The target is dihydroneopterin aldolase from Helicobacter: MKSSVESNKYPESKESYEILLENLIIHAIIGILPSERKNPQRLAITLQATYHTPQNPKALSAISTNPANINQRSTLECENMRDDRSKQHESHKHFLDYALVRDTLVAHLQDSGYGLLEDALDGAIAMLKAAFPTITHITLTLKKPDILAPCCVGVRKSVAF

The starting design is a 63-residue minibinder: SIEEEAKKLYKRFMKKLRKLIKRVKKGGVSPEDAYNVLKILVKRFMKRLRKLLEKEKKKKKKQ

Predicted starting complex, target first:
């Protein structure tokens, strides 16, 4: 079996990253029961959000191996790459901040006071895509650990964009 | 009072805004991501303020 030609024929896939939020528990008004409308409850959140970066990390490596680009870029851009993150449209600077993703999701769920978990999933997923357009796939799980204790109940939704 | 409720909404919004600005200063957040999140924050603040104004309008109608 010939492997070397096949490795060169494999089209360069867009590399992607997956943000994971696990063990995230907040207090929120959620649910349709009268007690749920009055009292915040624990809401357990799991997120898997896949995103792609238009500038592939391999593109950075290819830039460093191009003699013309290395010659001009290595003189100035080694220092500039460390100091000019906000100034340059460097290919690897567009990583999603998982703390920003977490805080944005939490704020949405706490501020919205959803009834059904399905509505919370729909709204939160739409909000996440709007806030972070490079996301290509979301799996979001919302659980209520307390309402039917010891049974932890919840709903999960997965969406490809 | 409407003033007290509005102050609570403003404080919530400002807390989230300061957090967003702090992340931008750290350099881990692109300006585009920051702007998209800001739009979400502003939309939510406006929605909550509109609800507060509608609640005040209903109080006047009861008089």
């Amino acid at each position: 079996m010939k492997s070397s030609v096949e490795s060169n024929k494999y089209p360069e896939s867009k590399e992607s990253y997956e943000i994971l939020l696990e063990n995230l528990i907040i207090h929120a008004i959620i649910g349709i029961l009268p007690s749920e409308r009055k009292n915040p409850q624990r809401l357990a959140i799991t997120l898997q959000a896949t995103y792609h970066t238009p500038q592939n990390p391999k593109a950075l490596s290819a830039i460093s191996t191009n003699p013309a680009n290395i010659n001009q870029r290595s003189t100035l851009e080694c220092e500039n790459m460390r100091d000019d993150r906000s100034k340059q449209h460097e290919s690897h600077k567009h990583f999603l901040d998982y703390a920003l993703v977490r805080d944005t999701l939490v704020a949405h769920l706490q501020d919205s006071g959803y009834g059904l978990l399905e509505d919370a999933l729909d709204g939160a997923i739409a909000m996440l895509k709007a806030a972070f357009p490079t996301i290509t796939h979301i799996t979001l799980t919302l659980k209520k650990p307390d309402i039917l204790a010891p049974c932890c109940v919840g709903v999960r939704k997965s969406v490809a964009f | 009072s409407i003033e007290e409720e509005a102050k609570k909404l403003y404080k919530r919004f400002m807390k989230k805004l300061r957090k967003l600005i702090k992340r931008v200063k750290k350099g881990g957040v692109s300006p585009e991501d920051a702007y998209n999140v800001l739009k979400i924050l502003v939309k939510r603040f406006m929605k909550r303020l509109r609800k507060l104004l509608e609640k005040e309008k209903k109080k006047k109608k009861k008089q």

The site is a mostly helical patch of the target. It includes nonpolar residues such as L100, A107, M127, A131 and F132, along with the acidic D97, D103 and D111. The starting binder has two helices joined by a loop, and it cannot be placed on the target with confidence. All structures and outcomes here are computed, and none has been checked by experiment.

Problem: The first mutant carries K16→R in binder helix 1. Without a reliable starting pose, the lysine's contacts are unknown. What comes of trading one positive side chain for another?

Solution: Predicted affinity increases greatly, and this mutant becomes the working design. R16 lies against target A107, hydrogen-bonds to Q110 and forms a salt bridge with D111. Arginine's broad guanidinium group probably engages these neighbouring polar groups better than lysine's amine can.

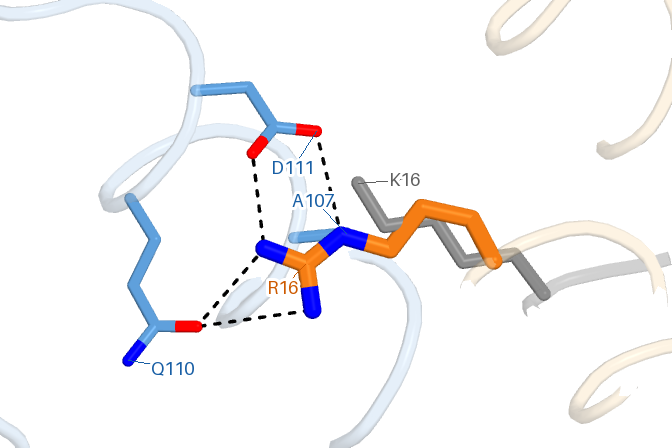
K16→R beside target A107, Q110 and D111, with the old side chain gray, the new one orange and target residues blue. The close-ups each come from a single predicted structure, whose polar contacts are dashed; a bond that most other predictions lack is treated as absent in the text.

Problem: Binder R23 pairs with target D97 and rests on A99 and L100, while I40 in helix 2 touches target M127 and A131. How do R23→I and I40→M fare together?

Solution: The pair is predicted to be very damaging and is dropped. I23 touches target A99, L100 and D103 but cannot form a salt bridge, and M40 keeps the same partners as before. Losing a positive charge near acidic residues is a plausible cause, although the two replacements are not tested separately.

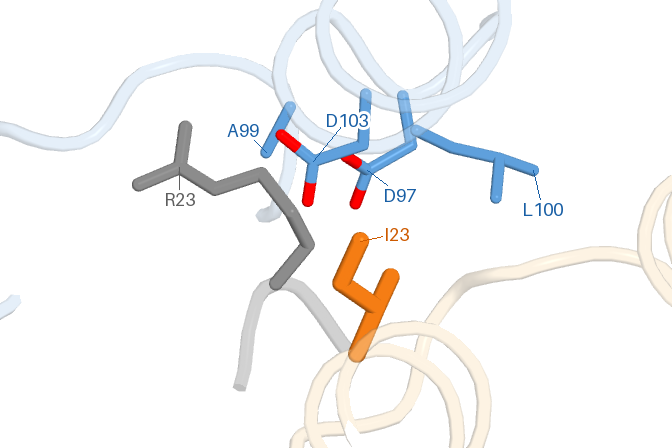
R23→I with target D97, A99, L100 and D103.

Problem: G28, in the binder's loop, only grazes target F95 and D97. What does G28→R do?

Solution: The replacement is predicted to be tolerated, with no clear gain, so the working design keeps glycine. R28 forms a salt bridge with target D97, and binder R23 gains one with D103. Losses elsewhere, including the hydrogen bond from binder R16 to target Q110, may offset these gains.

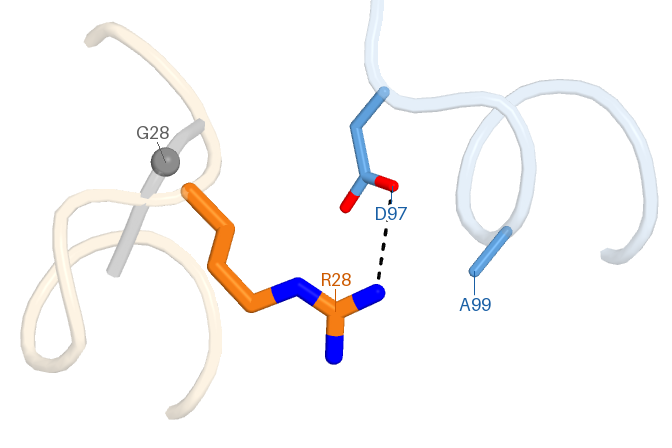
G28→R with target D97 and A99.

Problem: K51 in binder helix 2 has no consistent contact with the target. Does K51→R matter?

Solution: Predicted affinity is essentially unchanged, and K51 stays. The arginine finds no steady partner either, which probably explains the result.

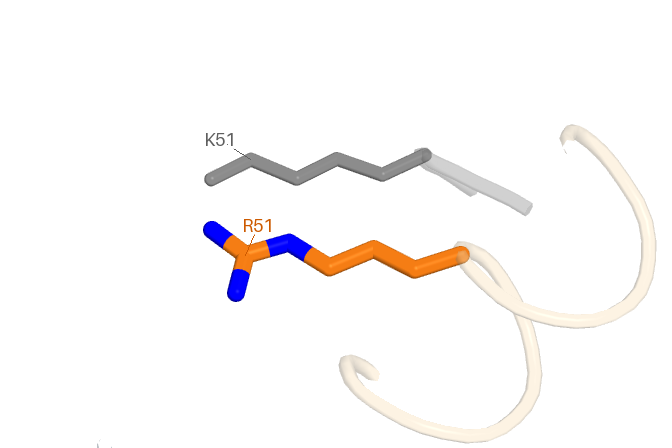
K51→R, with no target residue near enough to be drawn.

Problem: R23→E reverses the charge of the helix 1 residue that pairs with target D97 and touches A99 and L100. What follows?

Solution: Predicted affinity decreases sharply, and the mutant is set aside. It no longer has a dependable pose. Glutamate would probably be repelled by target D97 and D103, and a need for positive charge here would also fit the mutant that carried I23.

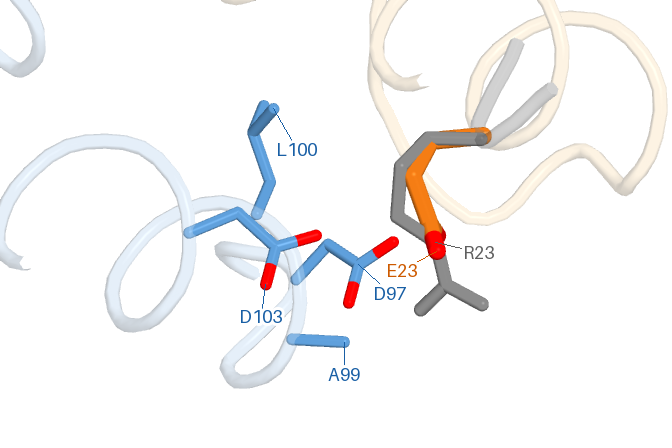
R23→E laid onto the earlier design's pose, with target D97, A99, L100 and D103.

Problem: R44 in binder helix 2 leans on target D111. What is the effect of R44→L?

Solution: Leucine is predicted to be advantageous and joins the working design. It contacts target A107 and H108 as well as D111, while binder R23 gains a salt bridge with target D103. The old arginine made no salt bridge with D111, so a compact nonpolar side chain may improve packing at little cost.

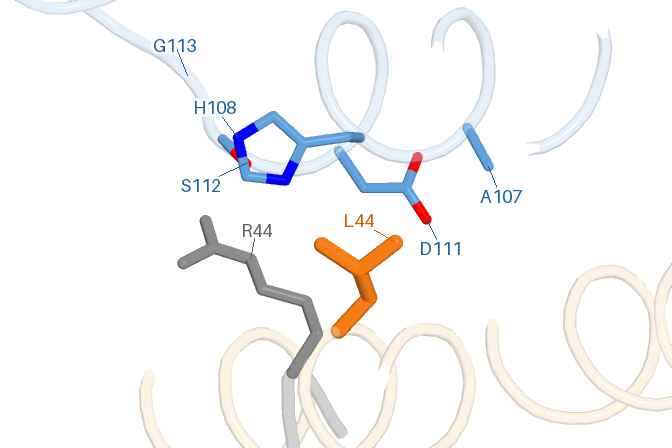
R44→L with target A107, H108, D111, S112 and G113.

Problem: V37 in binder helix 2 sits against target L100, T104 and F132. How does the design respond to V37→R?

Solution: The replacement is predicted to be severely damaging, so valine remains. The mutant cannot be placed reliably. A long, charged side chain probably has neither room nor a suitable partner on this largely nonpolar surface.

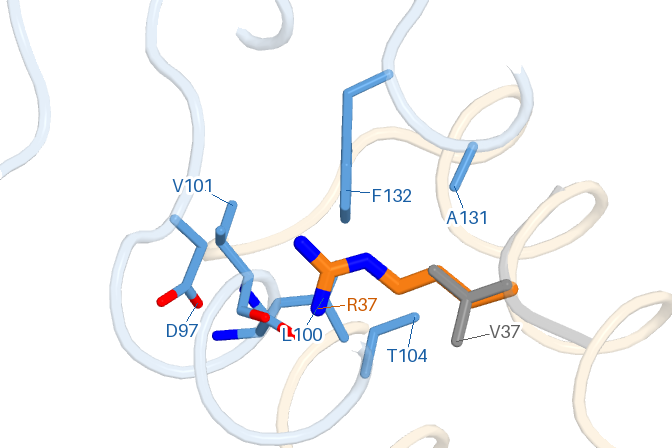
V37→R overlaid on the earlier design's pose, with target residues including L100, T104 and F132.

Problem: Binder R12 and R16, both in helix 1, form salt bridges with target D111, and R16 also touches A107. What happens with R12→Y and R16→F?

Solution: There is a large decrease in predicted affinity, and both arginines are retained. No trustworthy pose emerges. Neither aromatic residue can supply a positive charge to D111, which is a likely cause, but the share of each replacement is unknown.

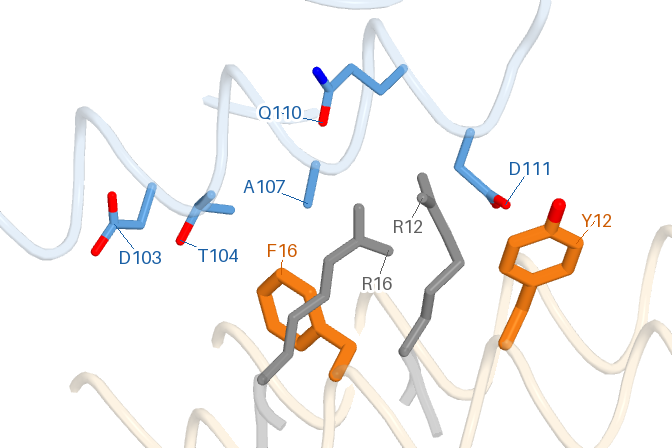
R12→Y and R16→F with target D103, T104, A107, Q110 and D111.

Problem: Binder L44 contacts target A107, H108 and D111. How does its isomer compare in L44→I?

Solution: Predicted affinity decreases, and the working design keeps leucine. Isoleucine touches the same target residues, so the contacts do not explain the difference. Its branch next to the backbone may suit the helix or the local packing less well.

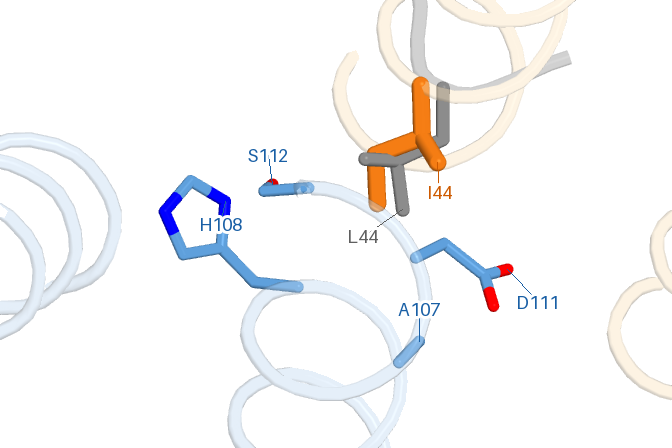
L44→I with target A107, H108, D111 and S112.

Problem: In the current working design, binder K51 brushes target S112. What does K51→R do in this setting?

Solution: The change is predicted to be neutral and is not adopted. R51 only skims target S112 and G113, apparently too lightly to matter.

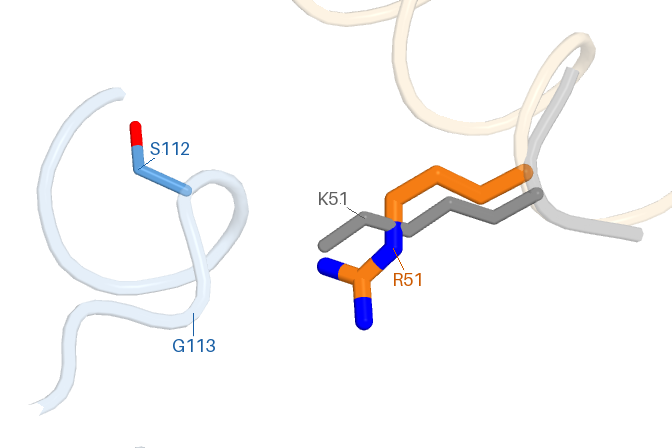
K51→R with target S112 and G113.

Problem: I2 in binder helix 1 has no steady target partner, and loop residue G28 lightly touches target D97. What comes of combining I2→F with G28→R?

Solution: Predicted affinity increases, and both replacements enter the working design. R28 forms a salt bridge with target D97, whereas F2 makes no lasting contact. Binder R23 loses its contact with target L100, and binder N36 loses a hydrogen bond to the backbone of target A131. The new salt bridge is a tempting explanation, but G28→R alone was neutral in an earlier design and I2→F is untested alone, so neither can take the credit.

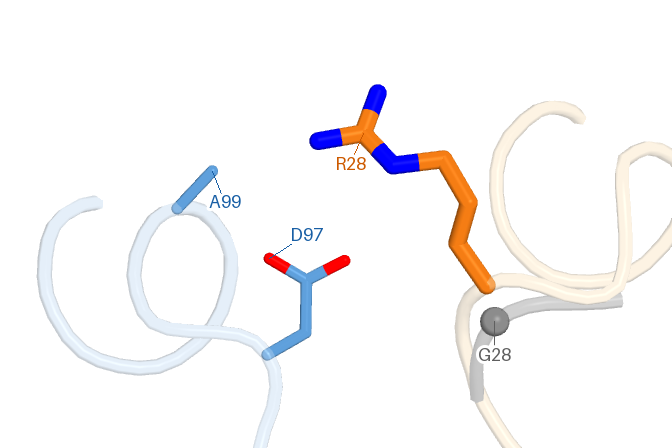
G28→R beside target D97 and A99.

Problem: Binder loop residue V29 rests on target D97 and L100, and binder L44 on target A107, H108 and D111. How does a mutant with V29→M and L44→R fare?

Solution: This combination is predicted to be highly damaging and is discarded. Its position on the target becomes uncertain. Restoring R44 undoes an earlier gain, yet previous designs held a pose with that arginine, so the longer side chain at position 29 may also contribute.

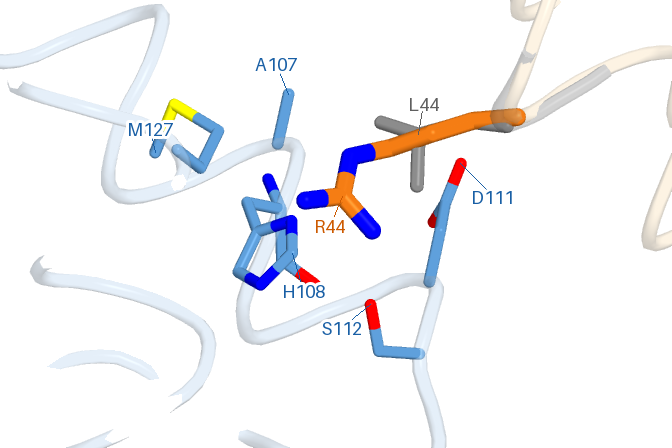
L44→R laid onto the earlier design's pose, with target A107, H108, D111, S112 and M127.

Problem: K26 in binder helix 1 makes no regular contact with the target. What does shortening it with K26→A do?

Solution: Alanine is predicted to be tolerated without benefit, and K26 stays. A26 has no steady partner either, suggesting that this side chain adds little to the interface.

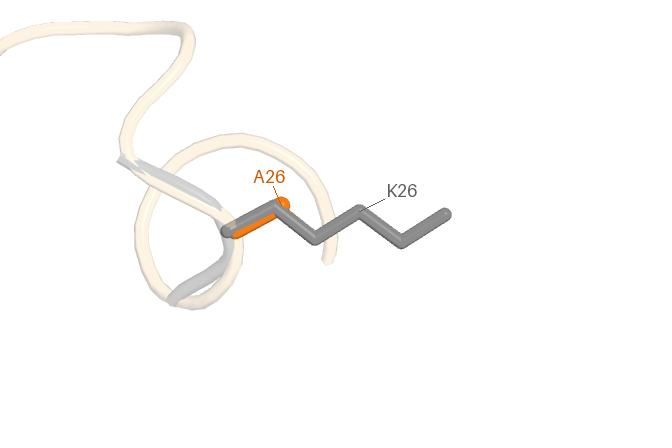
K26→A, with no target residue within drawing range.

Problem: Binder R16 touches target A107 and pairs with D111. What is the result of R16→W?

Solution: Tryptophan is predicted to be damaging and is not carried forward. It lies against target D103, V106 and A107 and hydrogen-bonds to D111, while binder R23 shifts its salt bridge from target D103 to D97. The broader packing apparently fails to make up for the lost charge pairing with D111.

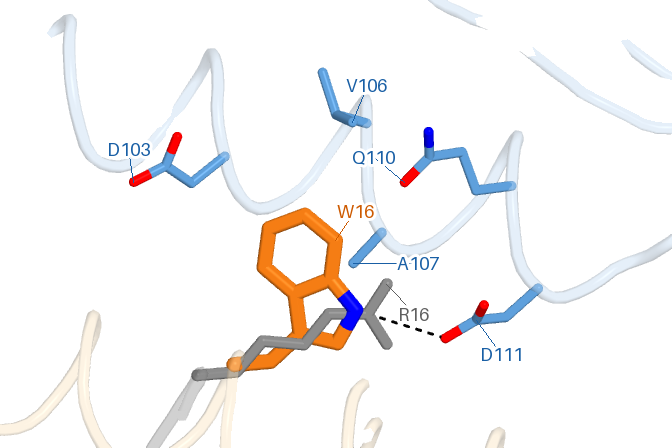
R16→W with target D103, V106, A107, Q110 and D111.

Problem: V37→L adds one carbon to the binder side chain that meets target L100, T104 and F132. What is the outcome?

Solution: Predicted affinity decreases steeply, so V37 is kept. The mutant has no convincing pose even though leucine is nonpolar. Together with the arginine result, this suggests a snug spot that suits valine's size and shape.

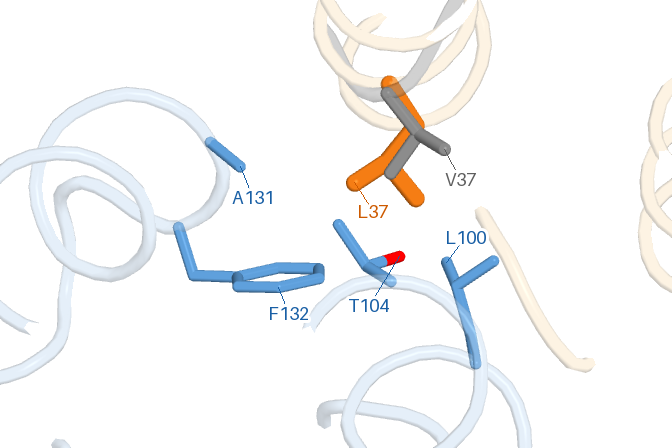
V37→L overlaid on the earlier design's pose, with target L100, T104, A131 and F132.

Problem: L41 in binder helix 2 just reaches target A107. What does L41→Y change?

Solution: Predicted affinity holds about level, and the working design stays as it is. Y41 makes fuller contact with A107, and binder N36 regains its hydrogen bond to the backbone of target A131. There seems to be room for a ring here, but little reward for it.

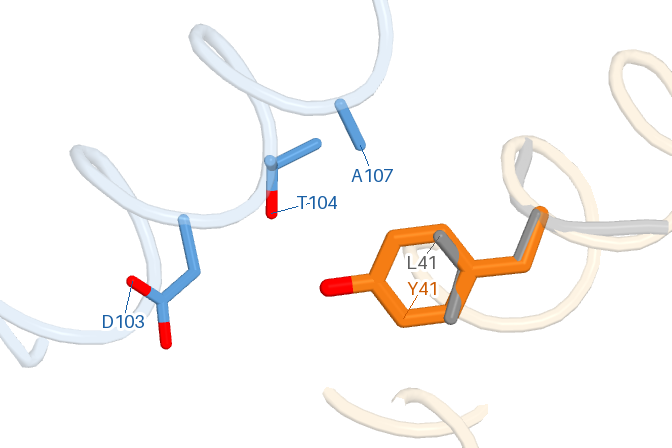
L41→Y with target D103, T104 and A107.

Problem: Binder I40 lies against target M127. How does the design take the smaller side chain of I40→V?

Solution: Valine is predicted to be tolerated but no better, so I40 remains. V40 touches target T104 and M127, and the hydrogen bond from binder N36 to target A131 returns here too. Either branched nonpolar residue appears to serve.

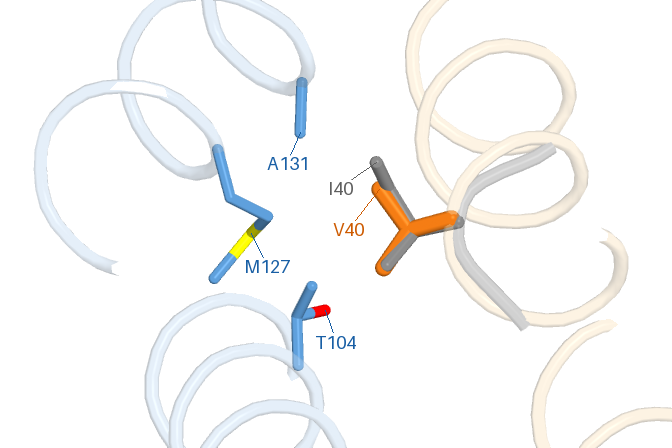
I40→V with target T104, M127 and A131.

Problem: Binder R12 forms a salt bridge with target D111. What happens with R12→K?

Solution: Predicted affinity hardly moves, and R12 is retained. Lysine makes the same salt bridge, which suggests that positive charge matters more here than arginine's particular shape.

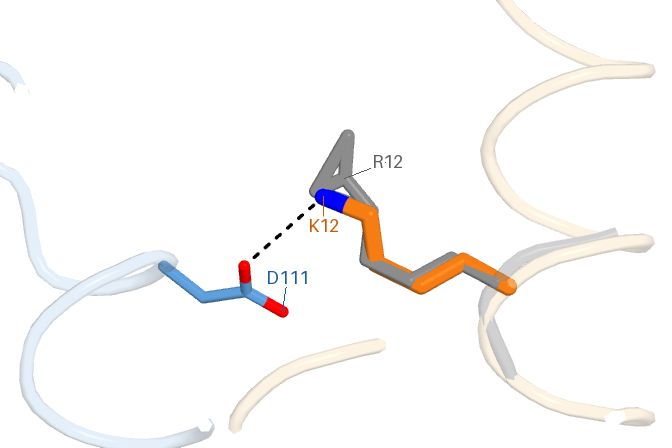
R12→K with target D111.

The best design overall carries I2→F, K16→R, G28→R and R44→L, and has a confidently modelled interface and far higher predicted affinity than the start: SFEEEAKKLYKRFMKRLRKLIKRVKKGRVSPEDAYNVLKILVKLFMKRLRKLLEKEKKKKKKQ

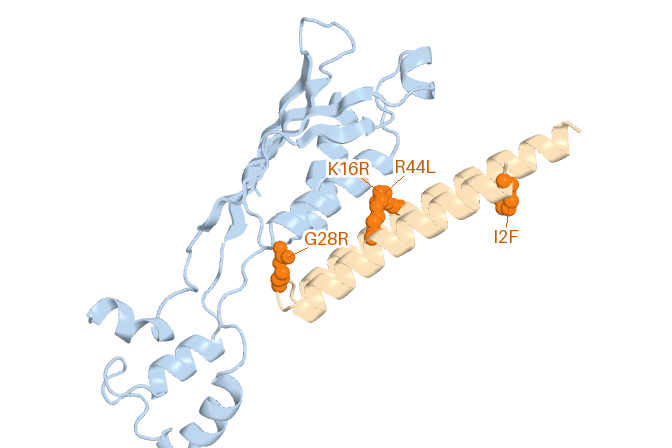
The whole final complex, with the target pale blue, the binder pale orange and the side chains that differ from the start as orange spheres.

For this target, the predictions favor a binder that offers positive charges to the acidic residues and closely fitted nonpolar side chains to the surface beside them. Binder R12 and R16 pair with target D111, K19 and R23 with D103, and R28 with D97. Position 16 favors arginine over lysine or tryptophan, whereas position 12 accepts either arginine or lysine. Positive charge appears to suit position 23 even though target R102 lies close by.

For packing, the predictions favor valine at binder position 37, against target L100, T104 and F132, and leucine at position 44, against target A107, H108 and D111. Position 40 can meet target M127 with isoleucine or valine. Binder V29 and N36 complete the interface, although neither is varied alone, and the replacements tried at 26, 41 and 51 make little difference. The predictions argue against enlarging V37, putting arginine or isoleucine at 44, making position 23 acidic, or exchanging the positive charges that face D111 for aromatic rings.